Target, a YlxR domain-containing protein from the Terrabacteria group: MEAPTIAQGVRPRRQPQRTCIACRAEQGKRELIRLVRTPEGRVRVDPSGKANGRGAYVHPNRECWEKALRGGTIKNALKITPAVDDIEALRAFGLALPAKEGDSV

Starting antibody Fv: VH: QVQLVQSGAEVKKPGASVKVSCKASGYTFTTDFIHWVRQAPGQRLEWMGWIIPISGNTRYSQKFQDRVTITRDTSTTTAYMELSSLRSEDTAVYYCALQSFYTSKGGLDIWGQGTMVTVSS VL: DIVMTQSPDSLAVSLGERATINCKSSQSLLFSNYNKNYLAWYQQKPGQPPNLLIYWASTRASGVPDRFSGSGSGTDFTLTISSLQAEDVAVYYCHQYYYFSYTFGGGTKVEIK

The two are predicted to dock like this:
């Protein structure tokens, strides 16, 4: 048995913090899914987290995605009115996400 | 065509750990979810957790959260599930499964072949 | 956790006859905003992984024969095999994906009478 399972003198690197545009909770960037406004004016999920353009972040659950898709939430966060096709793609993505377990209200 | 290919069967003693791999061939990691589901002999399927491969986000079943770690290596398109402090009741077939958001399906539509983990003294 | 209860535990059906499998969830799986039920059905043959049959309660997955149909809403769901074939001998599971703690039914073994 070699290589320690716990590095006592090494701490996990703290990831950058981002706010979910739906619920406003602050989370580590890796806890959220990034939406991007591309330079071409499209809005999509950014699987790399590094796509060029203005970004917004949403928790990977149905409640946050439903809120993000309502009203002007995405418009305000990304400063663009998303194309209809882009909204429908985002809705399909959010529909497949599970709801939060134990959400009482 | 997407396939999930898992590592081979393992025999472990109580108290040990096991790490099962799940390689996605014909597929580059995206925002899809990779799930881990186990099935003890003669028992129902039991969900363990998921990972979003590109970002590394994970969620674990409350039952397993103290013992399971799900990770991935994007350069090899491989997800891993590690279960620690093994007990005899952890003897099961462990599956990885893909939930694809591009097709707007809700279920787990691509499954690995399964990895038998036997925990015996 | 959402408890998924299947009935019967097993059934024997003559070739060409109808098989009916029930699944009840302890909570509603209906997301009324989109009228979607977060319920899937899987077929599992011995030594094989599960194979997705039905999702959104009633939508057949690609390649699934049309003798398989799903119905129901809310808490009560049914898988129907309209004309049982020899290759349909398997264990069938329902599955809820409404909440993060995904859960499966206990299974229904279908055999030839």
């Amino acid at each position: 048995m070699e290589a320690p399972t716990i590095a006592q003198g090494v701490r996990p690197r703290r990831q950058p913090q981002r706010t979910c545009i739906a619920c406003r909770a602050e989370q580590g960037k890796r806890e959220l899914i990034r939406l991007v406004r591309t330079p071409e004016g499209r809005v999509r999920v950014d699987p790399s987290g590094k796509a060029n353009g203005r970004g917004a972040y949403v928790h990977p659950n149905r409640e946050c995605w439903e809120k993000a898709l309502r009203g002007g939430t995405i418009k305000n966060a990304l400063k663009i009115t998303p194309a209809v096709d882009d909204i429908e793609a985002l809705r399909a993505f959010g529909l497949a996400l599970p709801a939060k377990e134990g959400d009482s209200v | 065509q997407v396939q999930l290919v898992q590592s081979g069967a393992e025999v472990k003693k109580p108290g040990a750990s096991v790490k099962v791999s799940c390689k996605a061939s014909g597929y580059t990691f995206t925002t899809d979810f990779i799930h881990w589901v186990r099935q003890a002999p003669g028992q129902r399927l039991e969900w363990m957790g998921w990972i979003i491969p590109i970002s590394g986000n994970t969620r674990y079943s409350q039952k397993f959260q103290d013992r399971v770690t799900i990770t991935r290596d994007t350069s090899t398109t491989t997800a891993y599930m590690e279960l620690s402090s093994l007990r005899s009741e952890d003897t099961a077939v462990y599956y990885c499964a893909l939930q694809s958001f591009y097709t707007s399906k809700g279920g787990l539509d691509i499954w690995g072949q399964g990895t038998m983990v036997t925990v015996s003294s | 956790d959402i408890v998924m209860t299947q009935s019967p535990d097993s059934l024997a059906v003559s070739l060409g006859e109808r098989a009916t499998i029930n699944c009840k969830s302890s909570q509603s799986l209906l997301f009324s905003n989109y009228n979607k039920n977060y319920l899937a059905w899987y077929q599992q043959k011995p030594g094989q992984p599960p194979n997705l049959l039905i999702y959104w309660a009633s939508t057949r997955a690609s390649g699934v024969p049309d003798r398989f149909s799903g119905s129901g809403s809310g808490t009560d769901f049914t898988l129907t095999i309209s004309s049982l074939q020899a290759e349909d001998v398997a264990v069938y599971y329902c599955h809820q994906y409404y909440y993060f703690s995904y859960t499966f039914g206990g299974g229904t073994k279908v055999e030839i009478k």

The site comprised helical target residues R62, E66 and A92–L95, the loop continuing from A96, and a patch around P47 and P60. Numbering is sequential along each chain, not by an antibody scheme. All structures and outcomes were computed, and none was tested experimentally. Each mutant was built on and compared with the current lead, initially the starting Fv.

The first mutant carried light-chain Y34F in CDR-L1, where the tyrosine had hydrogen-bonded to target R91 and lain against R91 and L95. It was predicted to bind worse. No reliable binding mode emerged, possibly because the hydroxyl had helped anchor this loop.

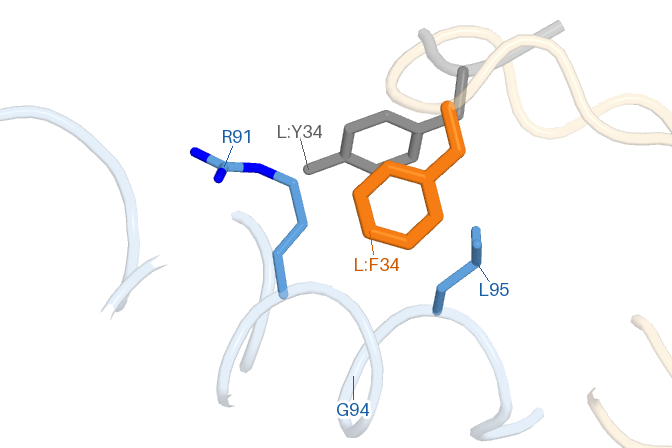
Light-chain Y34F overlaid on the starting pose near target R91 and L95, with the old side chain gray, the new one orange and target residues blue. These views use one predicted model apiece and draw its polar contacts as dashes; some don't hold up in repeat predictions, and the text doesn't count them.

Heavy-chain I54H and R59P were combined in CDR-H2. I54 had rested on target S48, while R59 only grazed target E101. The pair was computed to be favorable and became the current lead. The pose shifted: H54 met target G49, P59 had no stable partner, and heavy-chain F33 and P53 reached target F93 and P47, respectively. Heavy-chain R72 also left the vicinity of target R30, which may have eased charge repulsion.

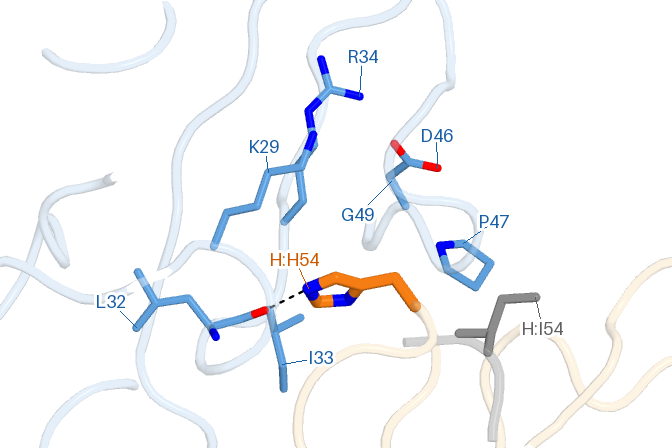
Heavy-chain I54H near target I33, P47 and G49.

Light-chain Y34F was tried on this new background, where Y34 touched target R91 and L95 without the hydrogen bond. The mutant ranked far lower. Its placement was again uncertain, which loss of that bond could no longer explain.

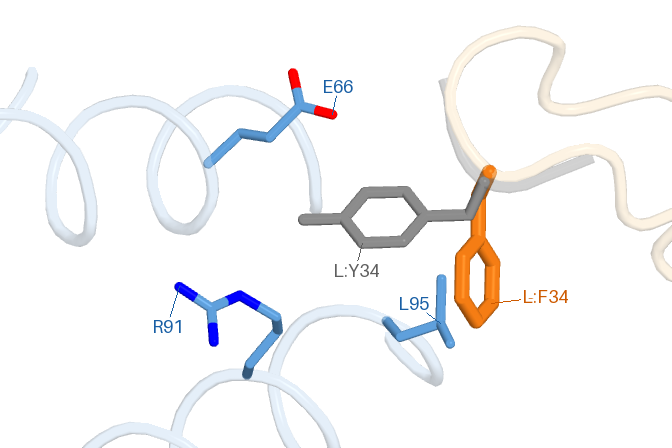
Light-chain Y34F overlaid on the lead's pose near target E66, R91 and L95.

Heavy-chain Y102V in CDR-H3 was paired with light-chain N33H in CDR-L1. The tyrosine had covered target A89 and F93, and the asparagine had hydrogen-bonded to target E66. The calculation strongly disfavored the pair. With no dependable pose, neither substitution could be singled out.

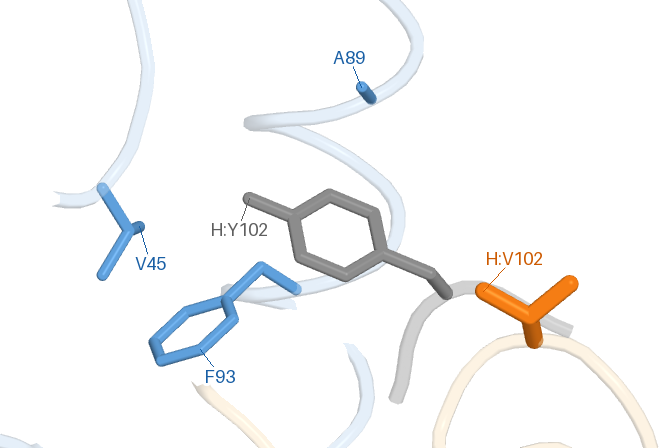
Heavy-chain Y102V overlaid on the lead's pose near target V45, A89 and F93.

Heavy-chain I52H and light-chain F31D replaced an isoleucine skimming target R30 and P60 and a ring lying across target R62, E66 and L95. This was a much poorer predicted binder. The complex was not reliably modelled, but exchanging a broad ring for an acid beside target E66 was a plausible cause.

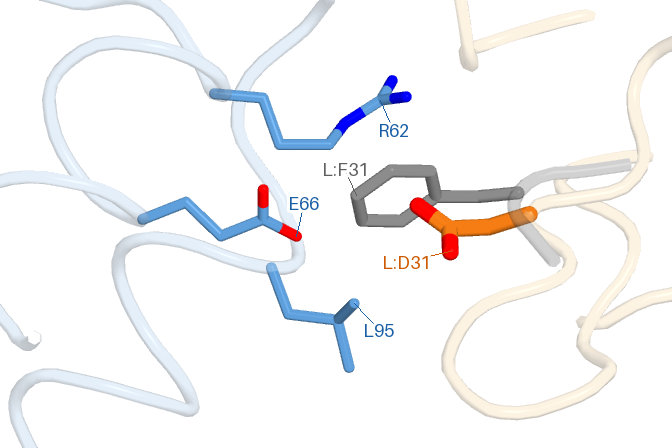
Light-chain F31D overlaid on the lead's pose near target R62, E66 and L95.

Heavy-chain W50D and G56E put acids in CDR-H2, where W50 had brushed target P60 and L97, and G56 target R30. The mutant ranked lower. In a shifted pose, D50 and E56 formed salt bridges with target R91 and K75, respectively. These apparently did not repay losses elsewhere, including the hydrogen bond from light-chain Y38 to target R62.

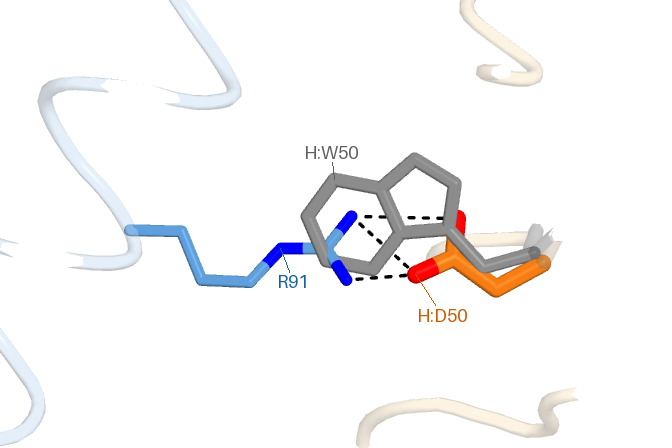
Heavy-chain W50D near target R91, with the earlier binder overlaid on the new pose.

Light-chain F31Y and F100E came next. F31 had spanned target R62, E66 and L95, and F100, in CDR-L3, had leaned on target P98. The mutant was predicted to bind better and became the current lead. Y31 stayed against R62 and hydrogen-bonded to E66, while E100 kept P98 and added a backbone hydrogen bond with target A99. Adding polar bonds while retaining packing probably helped, although the substitutions were not separated.

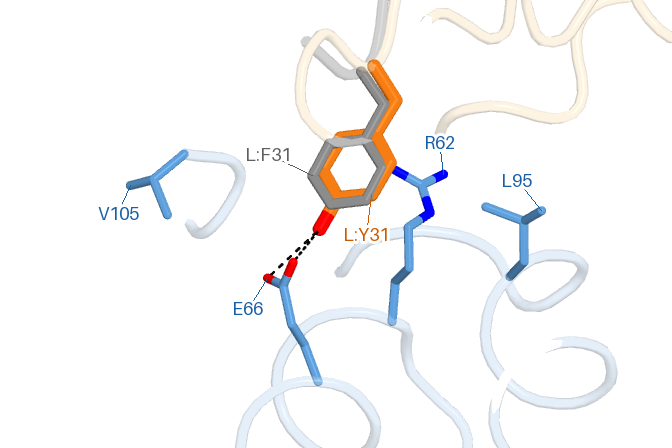
Light-chain F31Y near target R62, E66 and L95.

Heavy-chain W50M removed an indole that now touched target P60, L97 and P98. It was computed to be unfavorable. Methionine found no lasting contact and the pose moved, suggesting that the broad ring had helped seat the target loop.

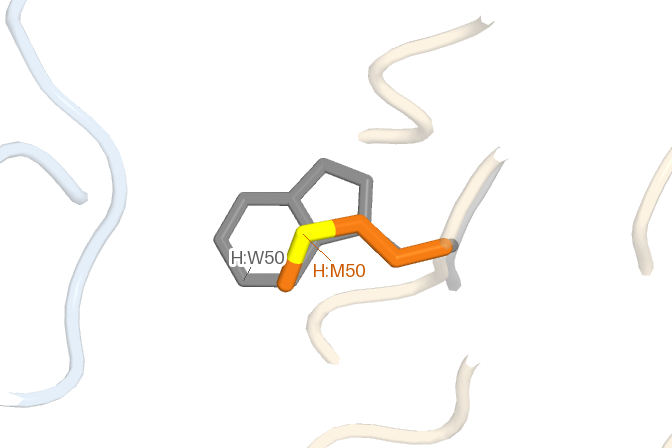
Heavy-chain W50M, with the earlier binder overlaid on the new pose and no target residue close enough to draw.

Light-chain N33Y and Y102L altered the asparagine bonded to target E66 and a CDR-L3 tyrosine resting on target P98. Together they gave a poorer predicted binder. Neither new side chain engaged the target consistently, so either lost interaction could have been responsible.

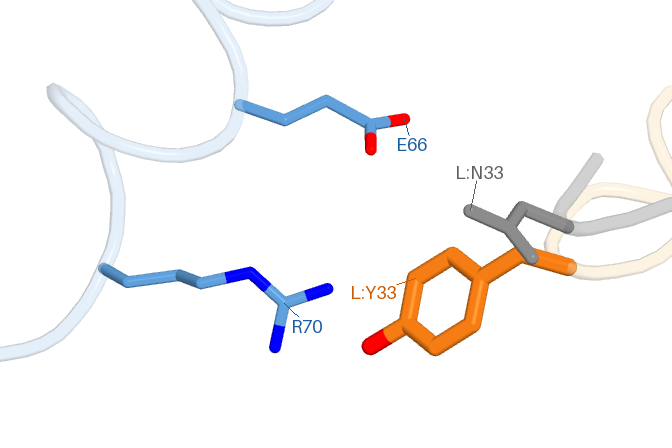
Light-chain N33Y near target E66 and R70.

In light-chain Y34L with Y97T, the first tyrosine had contacted target R91 and L95, and the second had lain just within reach of target R62 and P98. The calculation disfavored this mutant. L34 retained only L95, and T97 remained marginal. Hydrogen bonds from light-chain Y38 to target R62 and light-chain E100 to target A99 disappeared, perhaps because smaller side chains supported the loops less well.

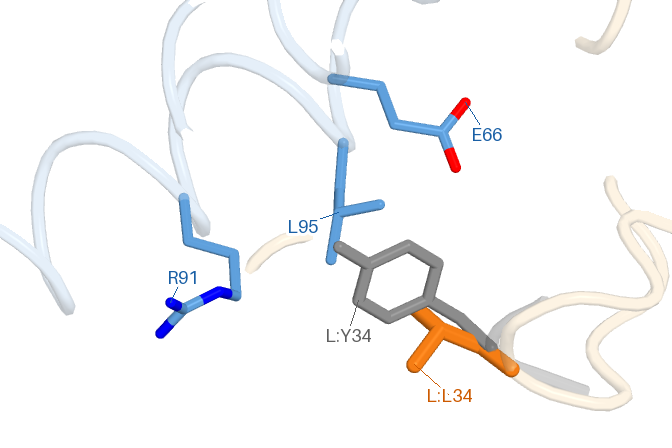
Light-chain Y34L near target E66, R91 and L95.

Heavy-chain S104M accompanied light-chain Y31E. The CDR-H3 serine had scarcely reached target A92, whereas Y31 had packed against target R62 and bonded to E66. Predicted binding was far worse. M104 touched A92 and E31 formed a salt bridge with R62, but the new acid also sat near E66. Repulsion and loss of the ring likely outweighed the gains.

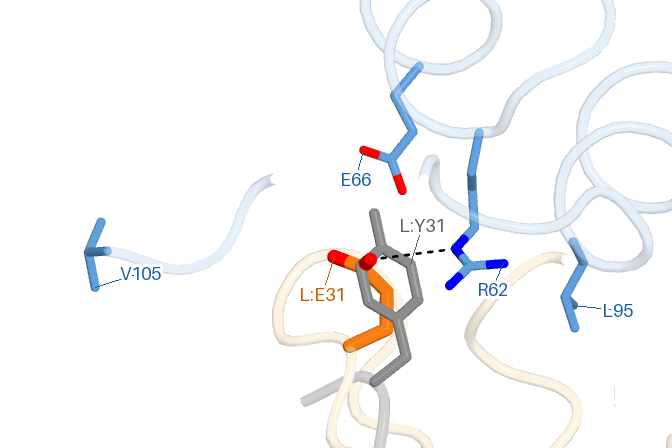
Light-chain Y31E near target R62, E66 and L95.

Light-chain Y34F was made on the lead containing light-chain Y31 and E100, with Y34 still against target R91 and L95. It ranked higher and became the current lead. F34 lay on target R62, E66 and L95, the surface once covered by light-chain F31. Heavy-chain Y102 gained target V45 and F93, and heavy-chain S104 bonded to the backbone of target A92. The reversal suggested that the neighboring Y31 had opened a new position for the ring.

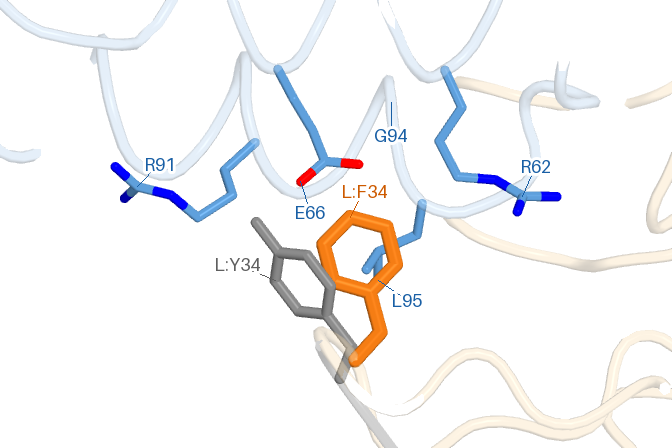
Light-chain Y34F near target R62, E66, R91 and L95.

Heavy-chain G106D and light-chain Y31H replaced a glycine at the edge of target A96 and the tyrosine engaging target R62 and E66. The pair was computed to be strongly unfavorable. D106 gained nothing, and H31 kept the E66 bond but traded R62 for target L95. The pose shifted and heavy-chain F101 lost target L97, so that bond alone seemed insufficient.

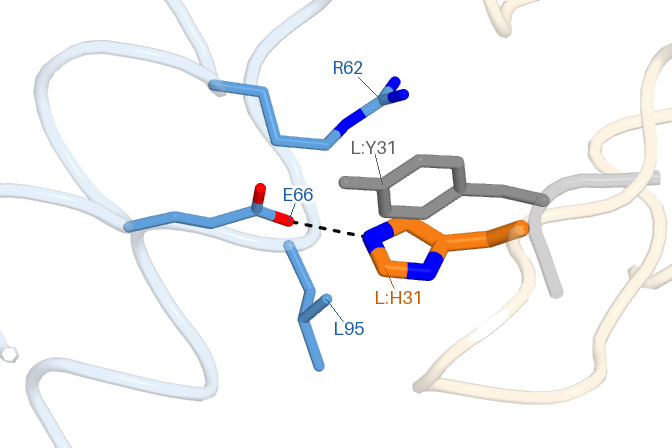
Light-chain Y31H near target R62, E66 and L95.

Heavy-chain Y102Q took away a ring resting on target V45, P47 and F93. The ranking was essentially unchanged, and the current lead was retained. Glutamine only grazed F93, implying that the tyrosine's packing was dispensable here.

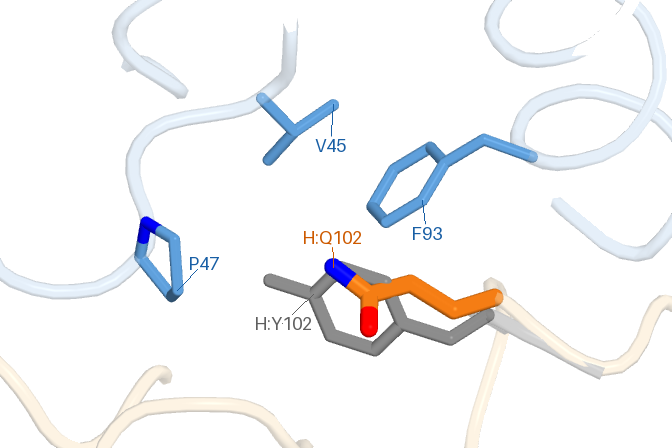
Heavy-chain Y102Q near target V45, P47 and F93.

Heavy-chain F33Y in CDR-H1 was joined by light-chain N33Q. The phenylalanine had contacted target I33 and F93, and the asparagine had bonded to target E66. The mutant was predicted to bind worse. Y33 lost I33, and Q33 lost the hydrogen bond. A hydroxyl may have suited the nonpolar patch poorly, or the longer amide may have been misaligned.

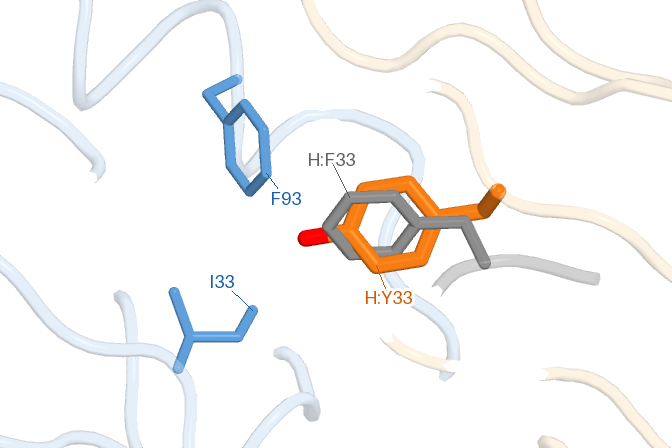
Heavy-chain F33Y near target I33 and F93.

Heavy-chain Y102A and S104K changed the ring over target V45, P47 and F93 and the serine bonded to the target A92 backbone. The calculation showed no clear preference, leaving the current lead in place. A102 made little contact, while K104 lay along target A92 and L95, possibly compensating through its aliphatic stem.

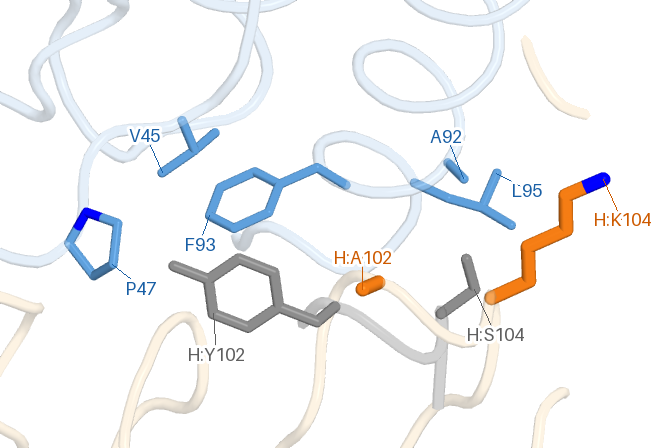
Heavy-chain Y102A and S104K near target V45, P47, A92, F93 and L95.

Heavy-chain G56T affected a position with no persistent target contact. It ranked about level with the current lead and was not kept. Threonine also stayed clear of the target, consistent with a peripheral position.

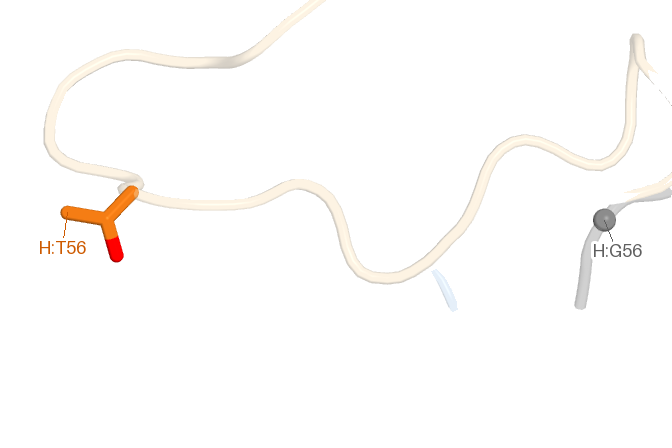
Heavy-chain G56T, with the earlier binder overlaid on the new pose and no target residue close enough to draw.

Heavy-chain F101M was combined with light-chain E100W. F101 had lain on target F93, A96 and L97, while E100 had touched target P98 and paired with the A99 backbone. The result was a poorer predicted binder. M101 kept the same partners, and W100 touched target P98 and E101 but lost the backbone bond. That loss, or looser packing by methionine, may have been the cost.

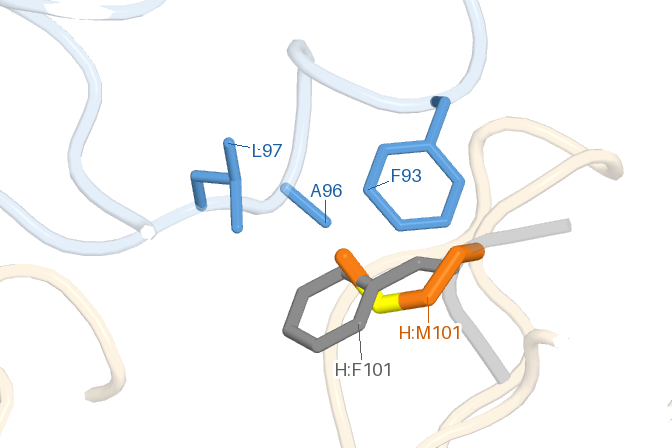
Heavy-chain F101M near target F93, A96 and L97.

The best design carried heavy-chain I54H and R59P with light-chain F31Y, Y34F and F100E. It ranked far above the starting Fv and had a confidently predicted interface.

Final sequence: VH: QVQLVQSGAEVKKPGASVKVSCKASGYTFTTDFIHWVRQAPGQRLEWMGWIIPHSGNTPYSQKFQDRVTITRDTSTTTAYMELSSLRSEDTAVYYCALQSFYTSKGGLDIWGQGTMVTVSS VL: DIVMTQSPDSLAVSLGERATINCKSSQSLLYSNFNKNYLAWYQQKPGQPPNLLIYWASTRASGVPDRFSGSGSGTDFTLTISSLQAEDVAVYYCHQYYYESYTFGGGTKVEIK

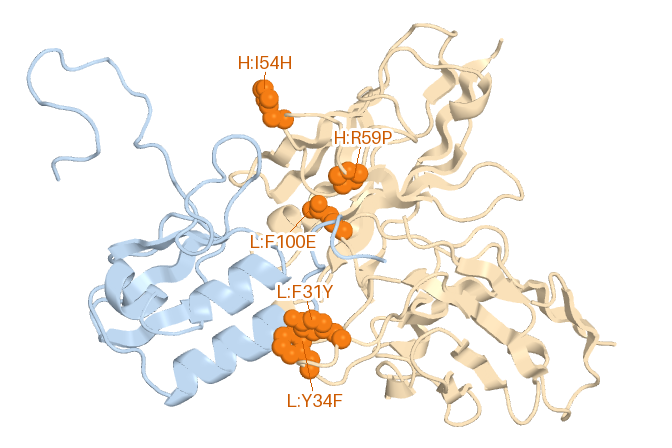
The final complex, with the target pale blue, the binder pale orange and side chains differing from the start as orange spheres.

Overall, the predictions favored rings and neutral hydrogen-bond donors against target R62, E66 and L95: light-chain Y31, N33 and Y38, with F34 favored only once Y31 and E100 were present. The nonpolar target surface at I33, F93 and A96–P98 was best served by heavy-chain F33, W50 and F101, alongside light-chain W56 and Y102. Light-chain Y98 and E100 held target A99 through backbone hydrogen bonds, and heavy-chain H54 with P59 gave the preferred CDR-H2. Heavy-chain 102 and 104 appeared tolerant in the final background, as did threonine at heavy-chain 56. The calculations disfavored mutants that placed an acid at light-chain 31 beside target E66, replaced light-chain N33, or gave up heavy-chain W50, and new salt bridges did not rescue those that had lost aromatic packing.